The target is a DUF3630 family protein from Hymenobacter, and the sequence may be one domain of it.

Target sequence: MQIDFIEPWAAVGGEQASIEEELRRELSSDNALYGINLRALGRRVDCDDVLFETLSENVNFRLALVHLTWSGMAELRLWPSTKLFANTEEFVTQMLMDAQGYNS

Starting binder, an antibody Fv with heavy chain H and light chain L: VH: QVHLQQSGAELLRPGTSVKMSCKASGYTFTHFPIGWTKQRPGHGLEWIGDIHPSLGIINYNEKFKGKATLTADKSSSTAYMQFSSLTSEDSAIYYCARRNRPSPFSNDGDYWGQGTSVTVSS VL: DIILTQDELSNPVTSGESVSISCRSSKSLVNYDGYTYLNWFLQRPGQSPQLLIYLASLRASGVSDRFSGSGSGTDFTLEISRVKAEDVGVYYCQQYRYRPLTFGGGTKLEIK

Structure prediction before any mutation:
């Protein structure tokens, strides 16, 4: 999947594997992302928001925005906070809003 | 019981460096990030950065990038912060803290070291 | 960087009174999840900071129910009911919605 990120969003670089491992540590069975194969695509440079792509075919979303806690442990209930997108267009709408807020 | 023990006070000359330590006990060191905060009289509190010991992920305040270096030694359960090219502006108390889990469902407290006083004098 | 502004208390507070401490943010601290990413800390004389309130309104473990936080967006209040001698110190708000994490300038509480 290809997304042309605009500030404050940027493509993940060498930290991709570490970000993916952190998410795995934070997920508990109560989270909608639990057990789903995910790959980090982008992150905000100004906060702990990360965009993941699902690699699983059995789910009704393509992208997940996650506000990582960086706790290194399973979070309770529905945390870390997530927002799901059915397609890239839904995320691009969010990214444009983030860019507008970042520049204001 | 969670405890963070910081290294002792430092008196240093400008242009030198210092490495201070934060030894953790009473919990699994690799499960929680350690954050560092600077406090100068009259300037309040400034976040320097945090480090995740097992993952090696470090977030710096841009103001301290190149100035501060955060490391961790898993075998000794110790986090370190090194400051380079010291100036009088670096005179402060430096705290390490195990970051609280910021969740509406977690009621964990936070845990702070006692602070390391750094004085840079000519 | 996000600026947090705290007002000073004009006079020492009488033991047993209630007091309000304000914090104003230069930018909204509300996340997509509807939560507001603001902490309140107390630093007693000679001690390390202690977390009182997180996510603007939730009390940290072991914190007395005399402390309550409120507000959303940019304007926040810490309420302290029945003020006691142990409440003396400096109160800091801190935002953690955006990097760098930033603190308010602090509000000193004294008891007469």
């Amino acid at each position: 999947m290809q997304i042309d990120f605009i500030e404050p969003w940027a493509a993940v670089g060498g930290e991709q594997a570490s970000i993916e491992e952190e998410l795995r540590r934070e997920l508990s069975s109560d989270n909608a992302l639990y057990g789903i194969n995910l790959r980090a695509l982008g992150r905000r440079v100004d906060c702990d928001d990360v965009l993941f792509e699902t690699l699983s075919e059995n789910v009704n979303f393509r992208l997940a925005l996650v506000h990582l806690t960086w706790s290194g442990m399973a979070e309770l209930r529905l945390w870390p906070s997530t927002k799901l997108f059915a397609n890239t267009e839904e995320f691009v709408t969010q990214m444009l809003m983030d860019a507008q807020g970042y520049n204001s | 019981q969670v405890h963070l023990q910081q290294s002792g006070a430092e008196l240093l000359r400008p242009g030198t460096s210092v490495k201070m330590s934060c030894k953790a006990s009473g919990y699994t060191f690799t499960h929680f990030p350690i954050g560092w905060t600077k406090q100068r009289p009259g300037h309040g509190l400034e976040w320097i950065g945090d480090i995740h010991p097992s993952l090696g992920i470090i977030n710096y305040n841009e103001k301290f990038k190149g100035k501060a270096t955060l490391t961790a030694d898993k075998s000794s359960s110790t986090a370190y912060m090194q400051f380079s090219s010291l100036t009088s502006e670096d005179s402060a108390i430096y705290y390490c803290a195990r970051r609280n889990r910021p969740s509406p469902f977690s009621n964990d407290g936070d845990y702070w070291g006692q602070g390391t006083s750094v004085t840079v004098s000519s | 960087d996000i600026i947090l502004t705290q007002d000073e208390l004009s006079n020492p507070v009488t033991s047993g009174e209630s007091v309000s401490i304000s914090c104003r943010s230069s930018k909204s601290l509300v996340n997509y999840d509807g939560y507001t990413y603001l902490n309140w800390f107390l630093q007693r004389p000679g001690q390390s900071p202690q977390l009182l309130i997180y996510l603007a309104s939730l009390r940290a473990s072991g914190v007395s129910d005399r402390f309550s936080g409120s507000g959303s967006g940019t304007d926040f209040t810490l309420e302290i009911s029945r003020v006691k001698a142990e409440d003396v110190g400096v109160y800091y708000c801190q935002q953690y919605r955006y990097r760098p994490l930033t603190f308010g300038g602090g509000t000193k509480l004294e008891i007469k």

Every structure described here, and every gain, loss or absence of change in binding, was estimated by computation and not measured.

The first design carried the mutation H:R101E, in CDR-H3. Residues are counted sequentially along each chain, and those without a prefix belong to the target. In the starting binder, H:R101 made only slight contact with S71. Relative to the parent sequence, H:R101E was predicted to strengthen the association with the target by a large margin, and it was carried forward. The new H:E101 formed a hydrogen bond to H67, although it also lay close to D48, which has the same charge. The new polar contact with H67 probably outweighed that repulsion.

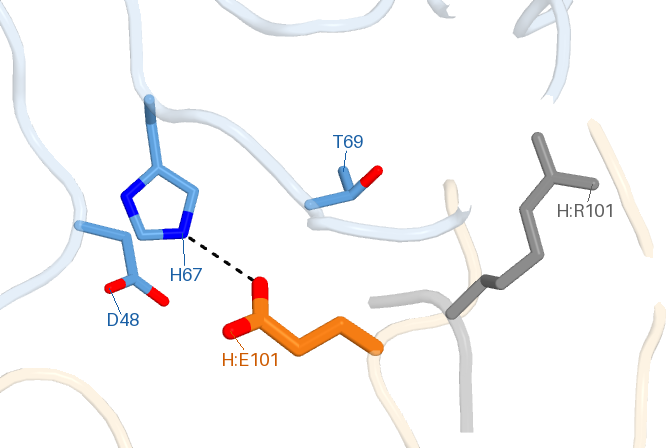
H:R101E, with the old side chain in gray, the new one in orange and target residues D48, H67 and T69 in blue. Only one of the repeated predictions is pictured each time, with dashes for its possible hydrogen bonds; the description keeps to bonds found in a majority of the models.

The next design, built on H:R101E, tested L:Y35N in CDR-L1. L:Y35 had packed its aromatic ring against W79. Following L:Y35N, the modelled complex showed impaired binding, so the parent sequence was kept. L:N35 still touched W79, and H:H31 gained a hydrogen bond to R25, but H:F105 lost its packing on R77 and L78. Asparagine is smaller and more polar than tyrosine, and so probably a poorer partner for a tryptophan.

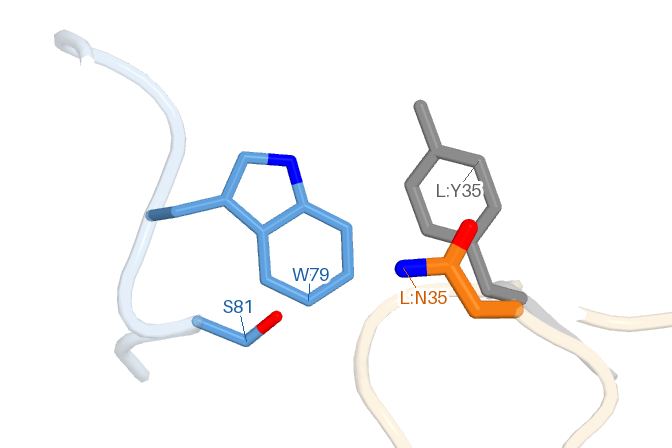
L:Y35N beside target residues W79 and S81.

Two mutations were then combined, H:S103K/L:Y35R. Both original residues, H:S103 in CDR-H3 and L:Y35 in CDR-L1, packed on W79. The H:S103K/L:Y35R variant was predicted to bind the target less tightly than the parent sequence, which stayed in place. This happened despite new contacts: H:K103 formed a salt bridge with E75, and L:R35 made hydrogen bonds to S81 and to the backbone of L78. Meanwhile H:F105 lost its packing on L78 and W79, and L:Y32 lost a hydrogen bond to R44. The added polar contacts may not have repaid those losses, and the pair does not show which mutation did the harm.

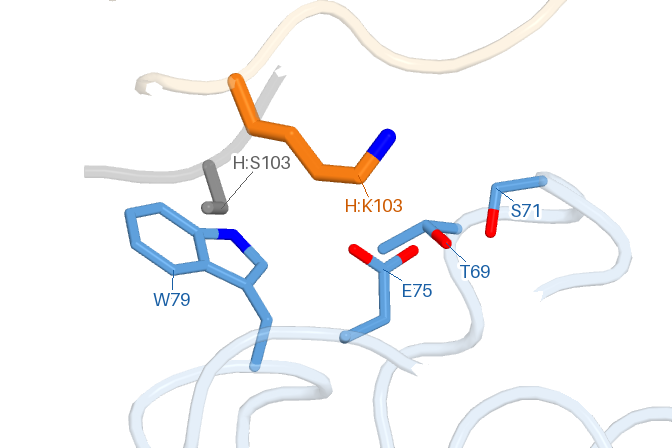
H:S103K beside target residues T69, S71, E75 and W79.

H:S106R changed another CDR-H3 position, where the serine had made only marginal contact with L76. All told, the H:S106R variant was predicted to bind the target about as strongly as before, and it was not adopted. H:R106 packed on M73 and E75 and formed a salt bridge with E75. Elsewhere, H:F105 no longer packed on L78, and L:Y32 lost its hydrogen bond to R44 and its contact with Q94. The attraction between opposite charges was perhaps offset by these losses.

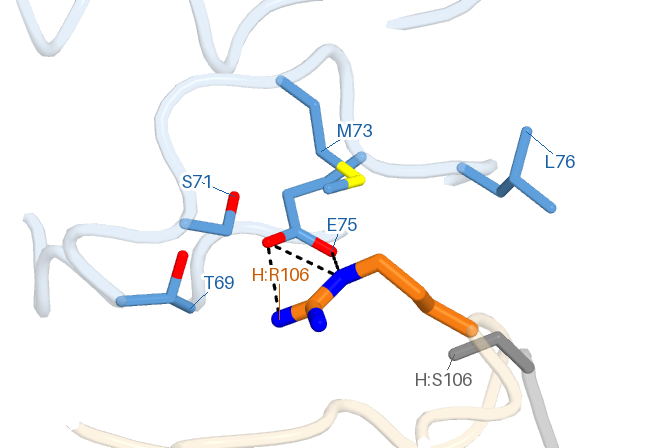
H:S106R beside target residues T69, S71, M73, E75 and L76.

The next design paired H:F105L with L:Y35S. H:F105, in CDR-H3, had packed on L76, R77, L78 and W79, and L:Y35 on W79. The binder with H:F105L/L:Y35S was predicted to underperform the parent sequence, which was retained. H:L105 now packed only on E75, and L:S35 had no lasting contact with the target. A hydrogen bond from H:S103 to E75 and packing of L:L55 on W79 were new. The likely cost was the loss of two aromatic rings from the surface around W79, though their shares cannot be separated.

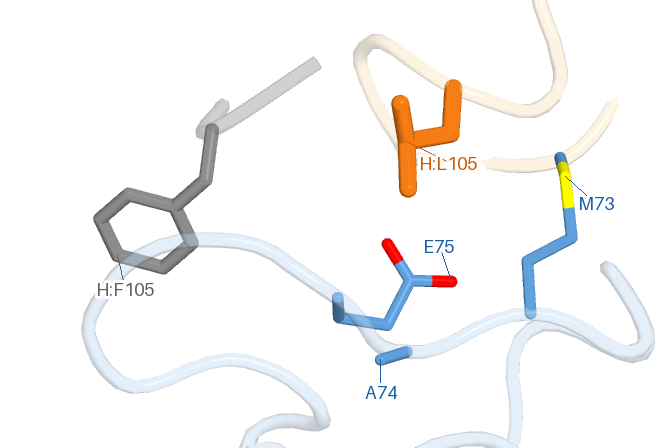
H:F105L beside target residues M73, A74 and E75.

L:R97H moved attention to CDR-L3. L:R97 had formed a salt bridge with D49 while sitting near R44, a residue of like charge. Relative to the parent sequence, L:R97H was predicted to weaken the association with the target, and it was set aside. L:H97 made only faint contact with D46 and C47. Histidine is shorter and less reliably charged than arginine, so the lost salt bridge with D49 is a reasonable explanation.

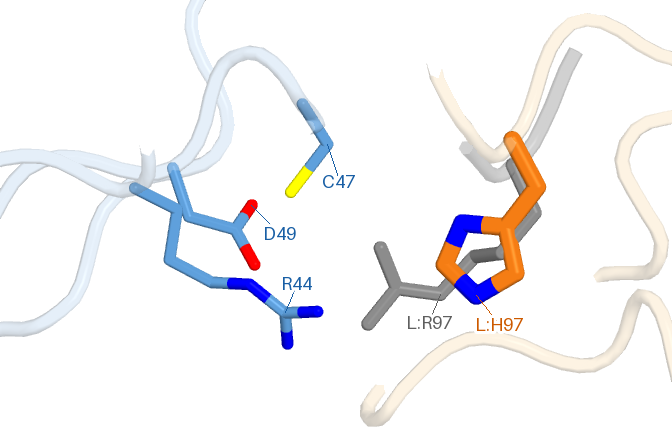
L:R97H beside target residues R44, C47 and D49.

L:Y37R and L:R99K were tested together. L:Y37, in CDR-L1, packed on H67. L:R99, in CDR-L3, formed a salt bridge with D48, packed on D46 and C47, made side-chain hydrogen bonds to the backbone of V45 and C47, and shared a backbone-to-backbone hydrogen bond with D46, all while lying near the like-charged R43. Following L:Y37R/L:R99K, the complex showed impaired binding in the predictions, and the parent sequence was kept. L:K99 held on to the salt bridge and the backbone pairing but lost the hydrogen bonds to V45 and C47, while L:R37 only grazed H67, W79 and S81. Lysine can form fewer hydrogen bonds than arginine, which may have contributed, but so may the change at L:37.

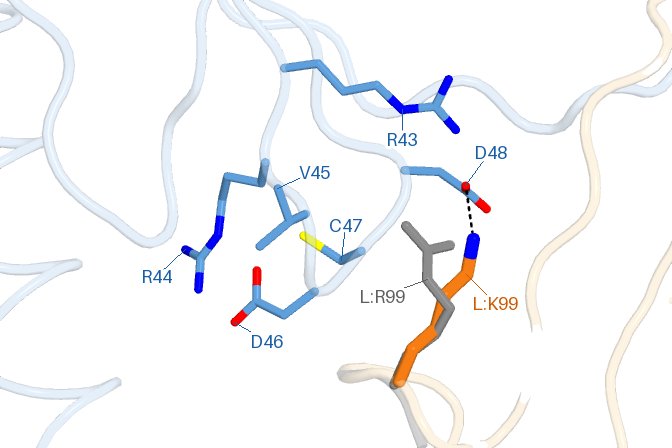
L:R99K beside target residues R43, R44, V45, D46, C47 and D48.

L:Y37V altered L:37 on its own, again replacing a tyrosine that packed on H67. Taken alone, the L:Y37V variant was predicted to bind the target far less tightly than the parent sequence, and it was not carried forward. L:V37 made no steady contact with the target, and H:F105 lost its packing on L78. Valine is smaller than tyrosine and has no aromatic ring, so it probably could not reach H67.

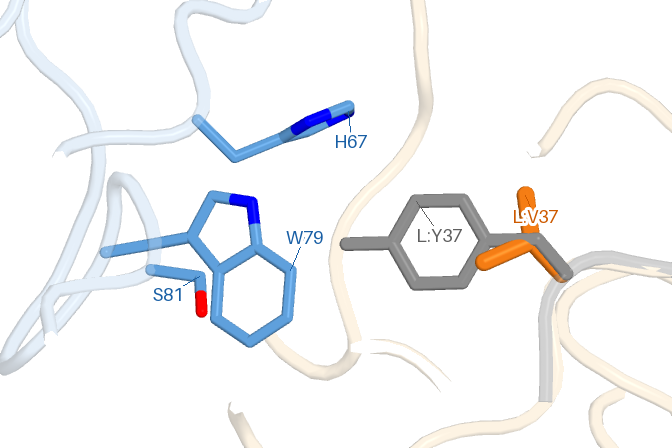
L:Y37V beside target residues H67, W79 and S81.

H:P104M affected a CDR-H3 proline that packed on W79. All told, the H:P104M variant was predicted to bind the target far more weakly, and the proline was kept. H:M104 still packed on W79, while H:S103 gained a hydrogen bond to E75 and L:L55 gained packing on W79. The losses were H:F32 from M73 and H:F105 from L78. These modest changes do not readily explain so large a decline.

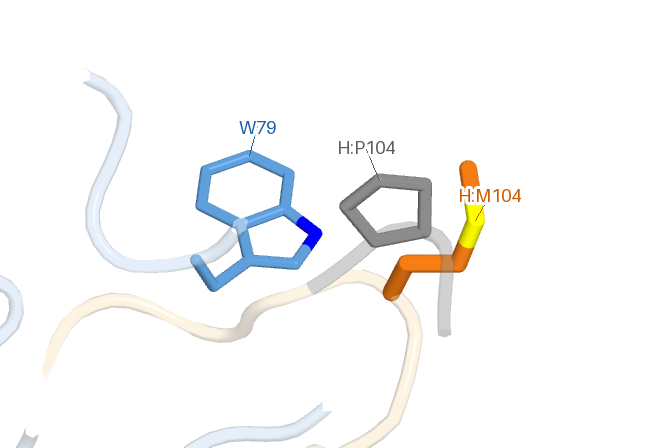
H:P104M beside target residue W79.

L:K27W and L:R99V were introduced together. L:K27, in CDR-L1, made a hydrogen bond to the backbone of G101, and L:R99 had the salt bridge with D48 and the hydrogen bonds already described. The binder with L:K27W/L:R99V was predicted to fall far short of the parent sequence, which remained unchanged. The model could not place this variant on the target reliably, so its new contacts cannot be described. Both mutations removed a positive charge, and valine cannot form a salt bridge with D48, but the pair does not reveal which change mattered more.

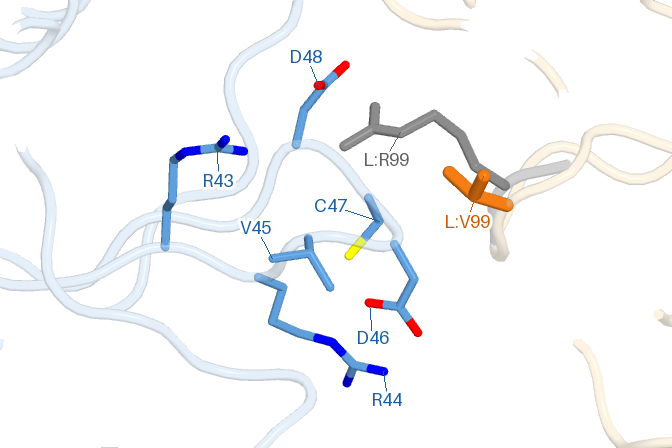
L:R99V, laid onto the earlier design's pose, beside target residues R43, R44, V45, D46, C47 and D48.

Another pair, H:R99Y/H:F105L, lay entirely in CDR-H3. H:R99 had slight contact with T69 and W70, and H:F105 packed on L76, R77, L78 and W79. Relative to the parent sequence, H:R99Y/H:F105L was predicted to weaken the association with the target severely, and neither mutation was kept. H:Y99 only brushed T69, and H:L105 kept L76 and R77 but lost L78 and W79. Leucine's lack of an aromatic ring may explain part of the decline, but the contribution of H:R99Y is unknown.

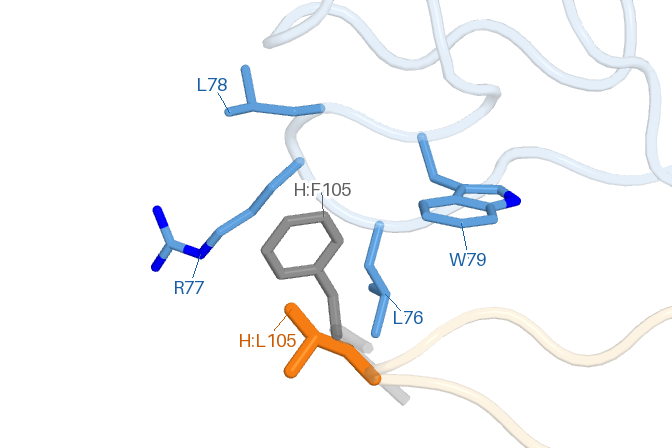
H:F105L beside target residues L76, R77, L78 and W79.

L:Y98R placed an arginine in CDR-L3, where the tyrosine had made light contact with R44 and D46. Following L:Y98R, the modelled complex showed impaired binding, and the tyrosine was retained. L:R98 formed a salt bridge with D46 but sat close to R44. Several heavy-chain contacts shifted, and L:K27 lost its hydrogen bond to the backbone of G101. Repulsion between the two arginines may have cancelled the benefit of the salt bridge.

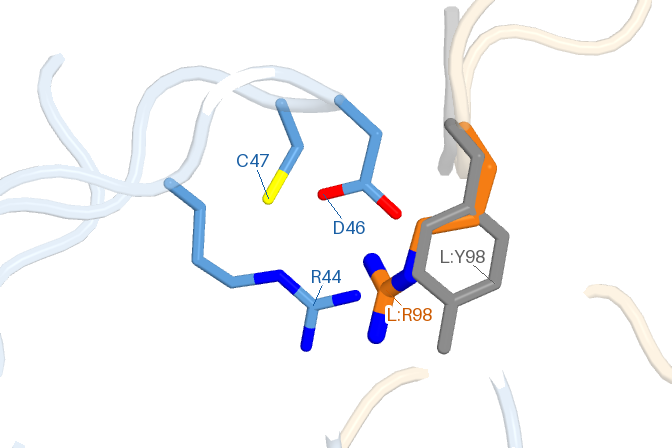
L:Y98R beside target residues R44, D46 and C47.

L:Y37K returned to the tyrosine that packed on H67. Taken alone, the L:Y37K variant was predicted to bind the target less tightly than the parent sequence, and it was not adopted. L:K37 touched H67 and W79 only lightly. New hydrogen bonds joined the backbones of H:E101 and T69, and linked L:Y32 to the backbone of H67, but L:Y32 lost its hydrogen bond to R44. A flexible, charged chain was probably a poor substitute for an aromatic ring at this position.

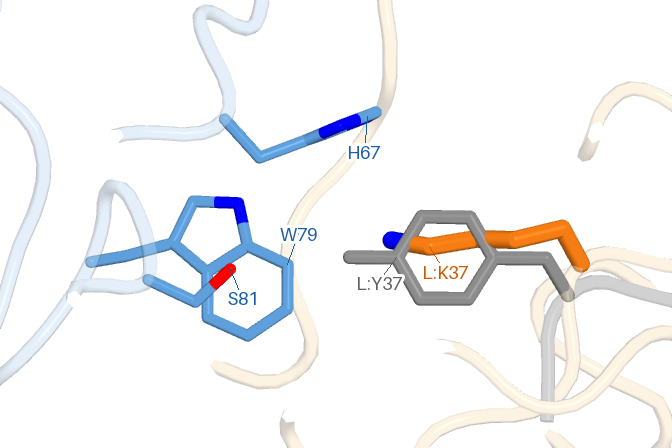
L:Y37K beside target residues H67, W79 and S81.

L:Y35A cut back the tyrosine that packed on W79. All told, the L:Y35A variant was predicted to bind the target more weakly, so the parent sequence stood. L:A35 still touched W79, L:L55 packed there too, and H:S103 and H:S106 both gained hydrogen bonds to E75. Alanine's much smaller surface probably gave up more than these contacts restored.

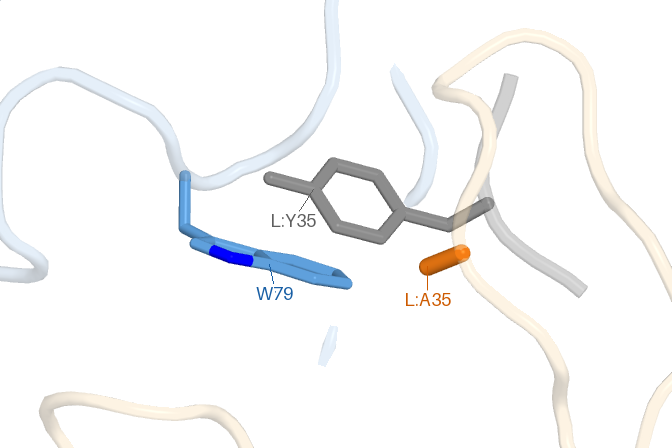
L:Y35A beside target residue W79.

L:R97I replaced the arginine that formed a salt bridge with D49 near R44. The binder with L:R97I was predicted to underperform the parent sequence, and the arginine was kept. L:I97 made only slight contact with D46, C47 and H67, and H:H52 lost its packing on W70. An uncharged side chain cannot form the salt bridge with D49, which probably accounts for at least some of the loss.

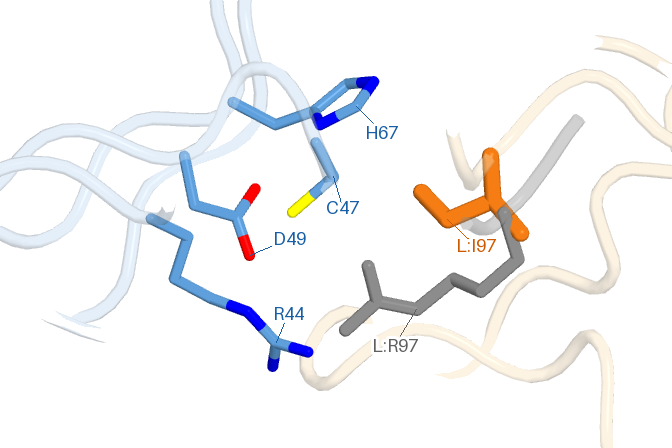
L:R97I beside target residues R44, C47, D49 and H67.

H:I57V was a conservative change in CDR-H2, where the isoleucine packed on W70. Relative to the parent sequence, H:I57V was not predicted to alter the association with the target appreciably, and it was not carried forward. H:V57 made no steady contact with the target. Valine is only slightly smaller than isoleucine, and the original contact probably contributed little.

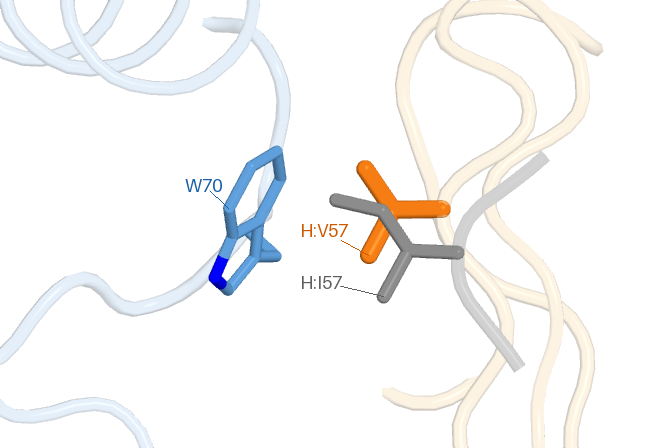
H:I57V beside target residue W70.

The next design joined H:F105Y with L:Y32W. H:F105 packed on L76, R77, L78 and W79. L:Y32, in CDR-L1, made hydrogen bonds to R44 and D98 and packed on D49, L65, Q94 and D98. Following H:F105Y/L:Y32W, the complex showed improved predicted binding, and both mutations were carried forward. H:Y105 kept all four packing partners. L:W32 gave up R44, Q94 and D98, but formed a hydrogen bond to D49 and packed on D49, L65, V66, H67, S81, T82 and K83. Tryptophan's larger aromatic surface is a plausible source of the gain, though the two mutations were not tested separately.

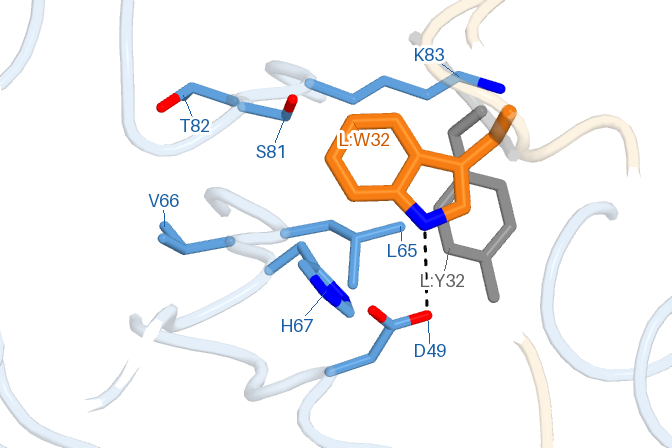
L:Y32W beside target residues D49, L65, V66, H67, S81, T82 and K83.

H:S54R was added to that improved parent sequence. H:S54, in CDR-H2, had no steady contact with the target. Taken alone, the H:S54R variant was predicted to bind the target about as tightly as the parent sequence, and it was not adopted. H:R54 formed a salt bridge with E22 but also packed on R25, which has the same charge, and L:L55 lost its packing on W79. Attraction and repulsion may roughly have balanced.

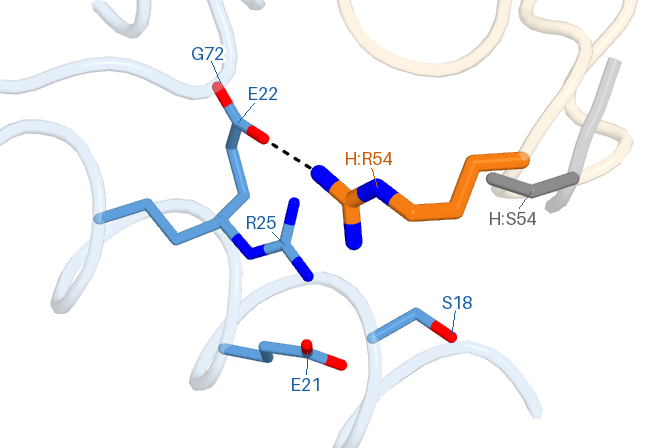
H:S54R beside target residues S18, E21, E22, R25 and G72.

The best design overall therefore carried H:R101E, H:F105Y and L:Y32W, and was predicted to bind far better than the starting binder.

Final binder: VH: QVHLQQSGAELLRPGTSVKMSCKASGYTFTHFPIGWTKQRPGHGLEWIGDIHPSLGIINYNEKFKGKATLTADKSSSTAYMQFSSLTSEDSAIYYCARRNEPSPYSNDGDYWGQGTSVTVSS VL: DIILTQDELSNPVTSGESVSISCRSSKSLVNWDGYTYLNWFLQRPGQSPQLLIYLASLRASGVSDRFSGSGSGTDFTLEISRVKAEDVGVYYCQQYRYRPLTFGGGTKLEIK

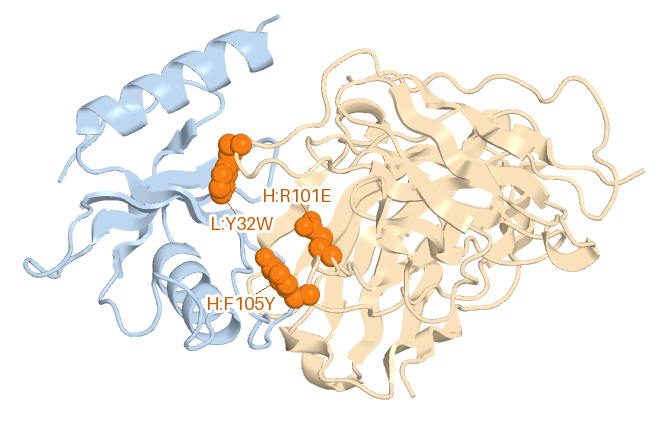
The whole final complex, with the target in pale blue, the binder in pale orange and the side chains that differ from the start as orange spheres.

Taken together, the predictions favor a binder that offers this target aromatic rings and a few well-placed charges. Around W79 and H67, they favor tyrosine at L:35 and L:37: every replacement tried there was predicted to be worse, though some were tested only in pairs. An aromatic residue at H:105 also appears suitable, since leucine appeared only in pairs that declined and tyrosine in a pair that improved. Tryptophan at L:32 shares the credit for that improvement. H:P104 is best left alone, although the contacts do not show why.

Charge must match its surroundings. The predictions favor arginine at L:97, where two uncharged or weakly charged substitutes did worse, although the final model no longer shows its salt bridge with D49. They also favor arginine at L:99, beside D48, with the reservation that it was only ever changed alongside another residue. Glutamate at H:101, near H67, gave the clearest single gain. An added arginine at L:98, close to R44, is better avoided. H:54, H:57 and H:106 tolerated the single changes tried, so they appear to matter less, and new salt bridges at H:54 and H:106 brought no predicted benefit.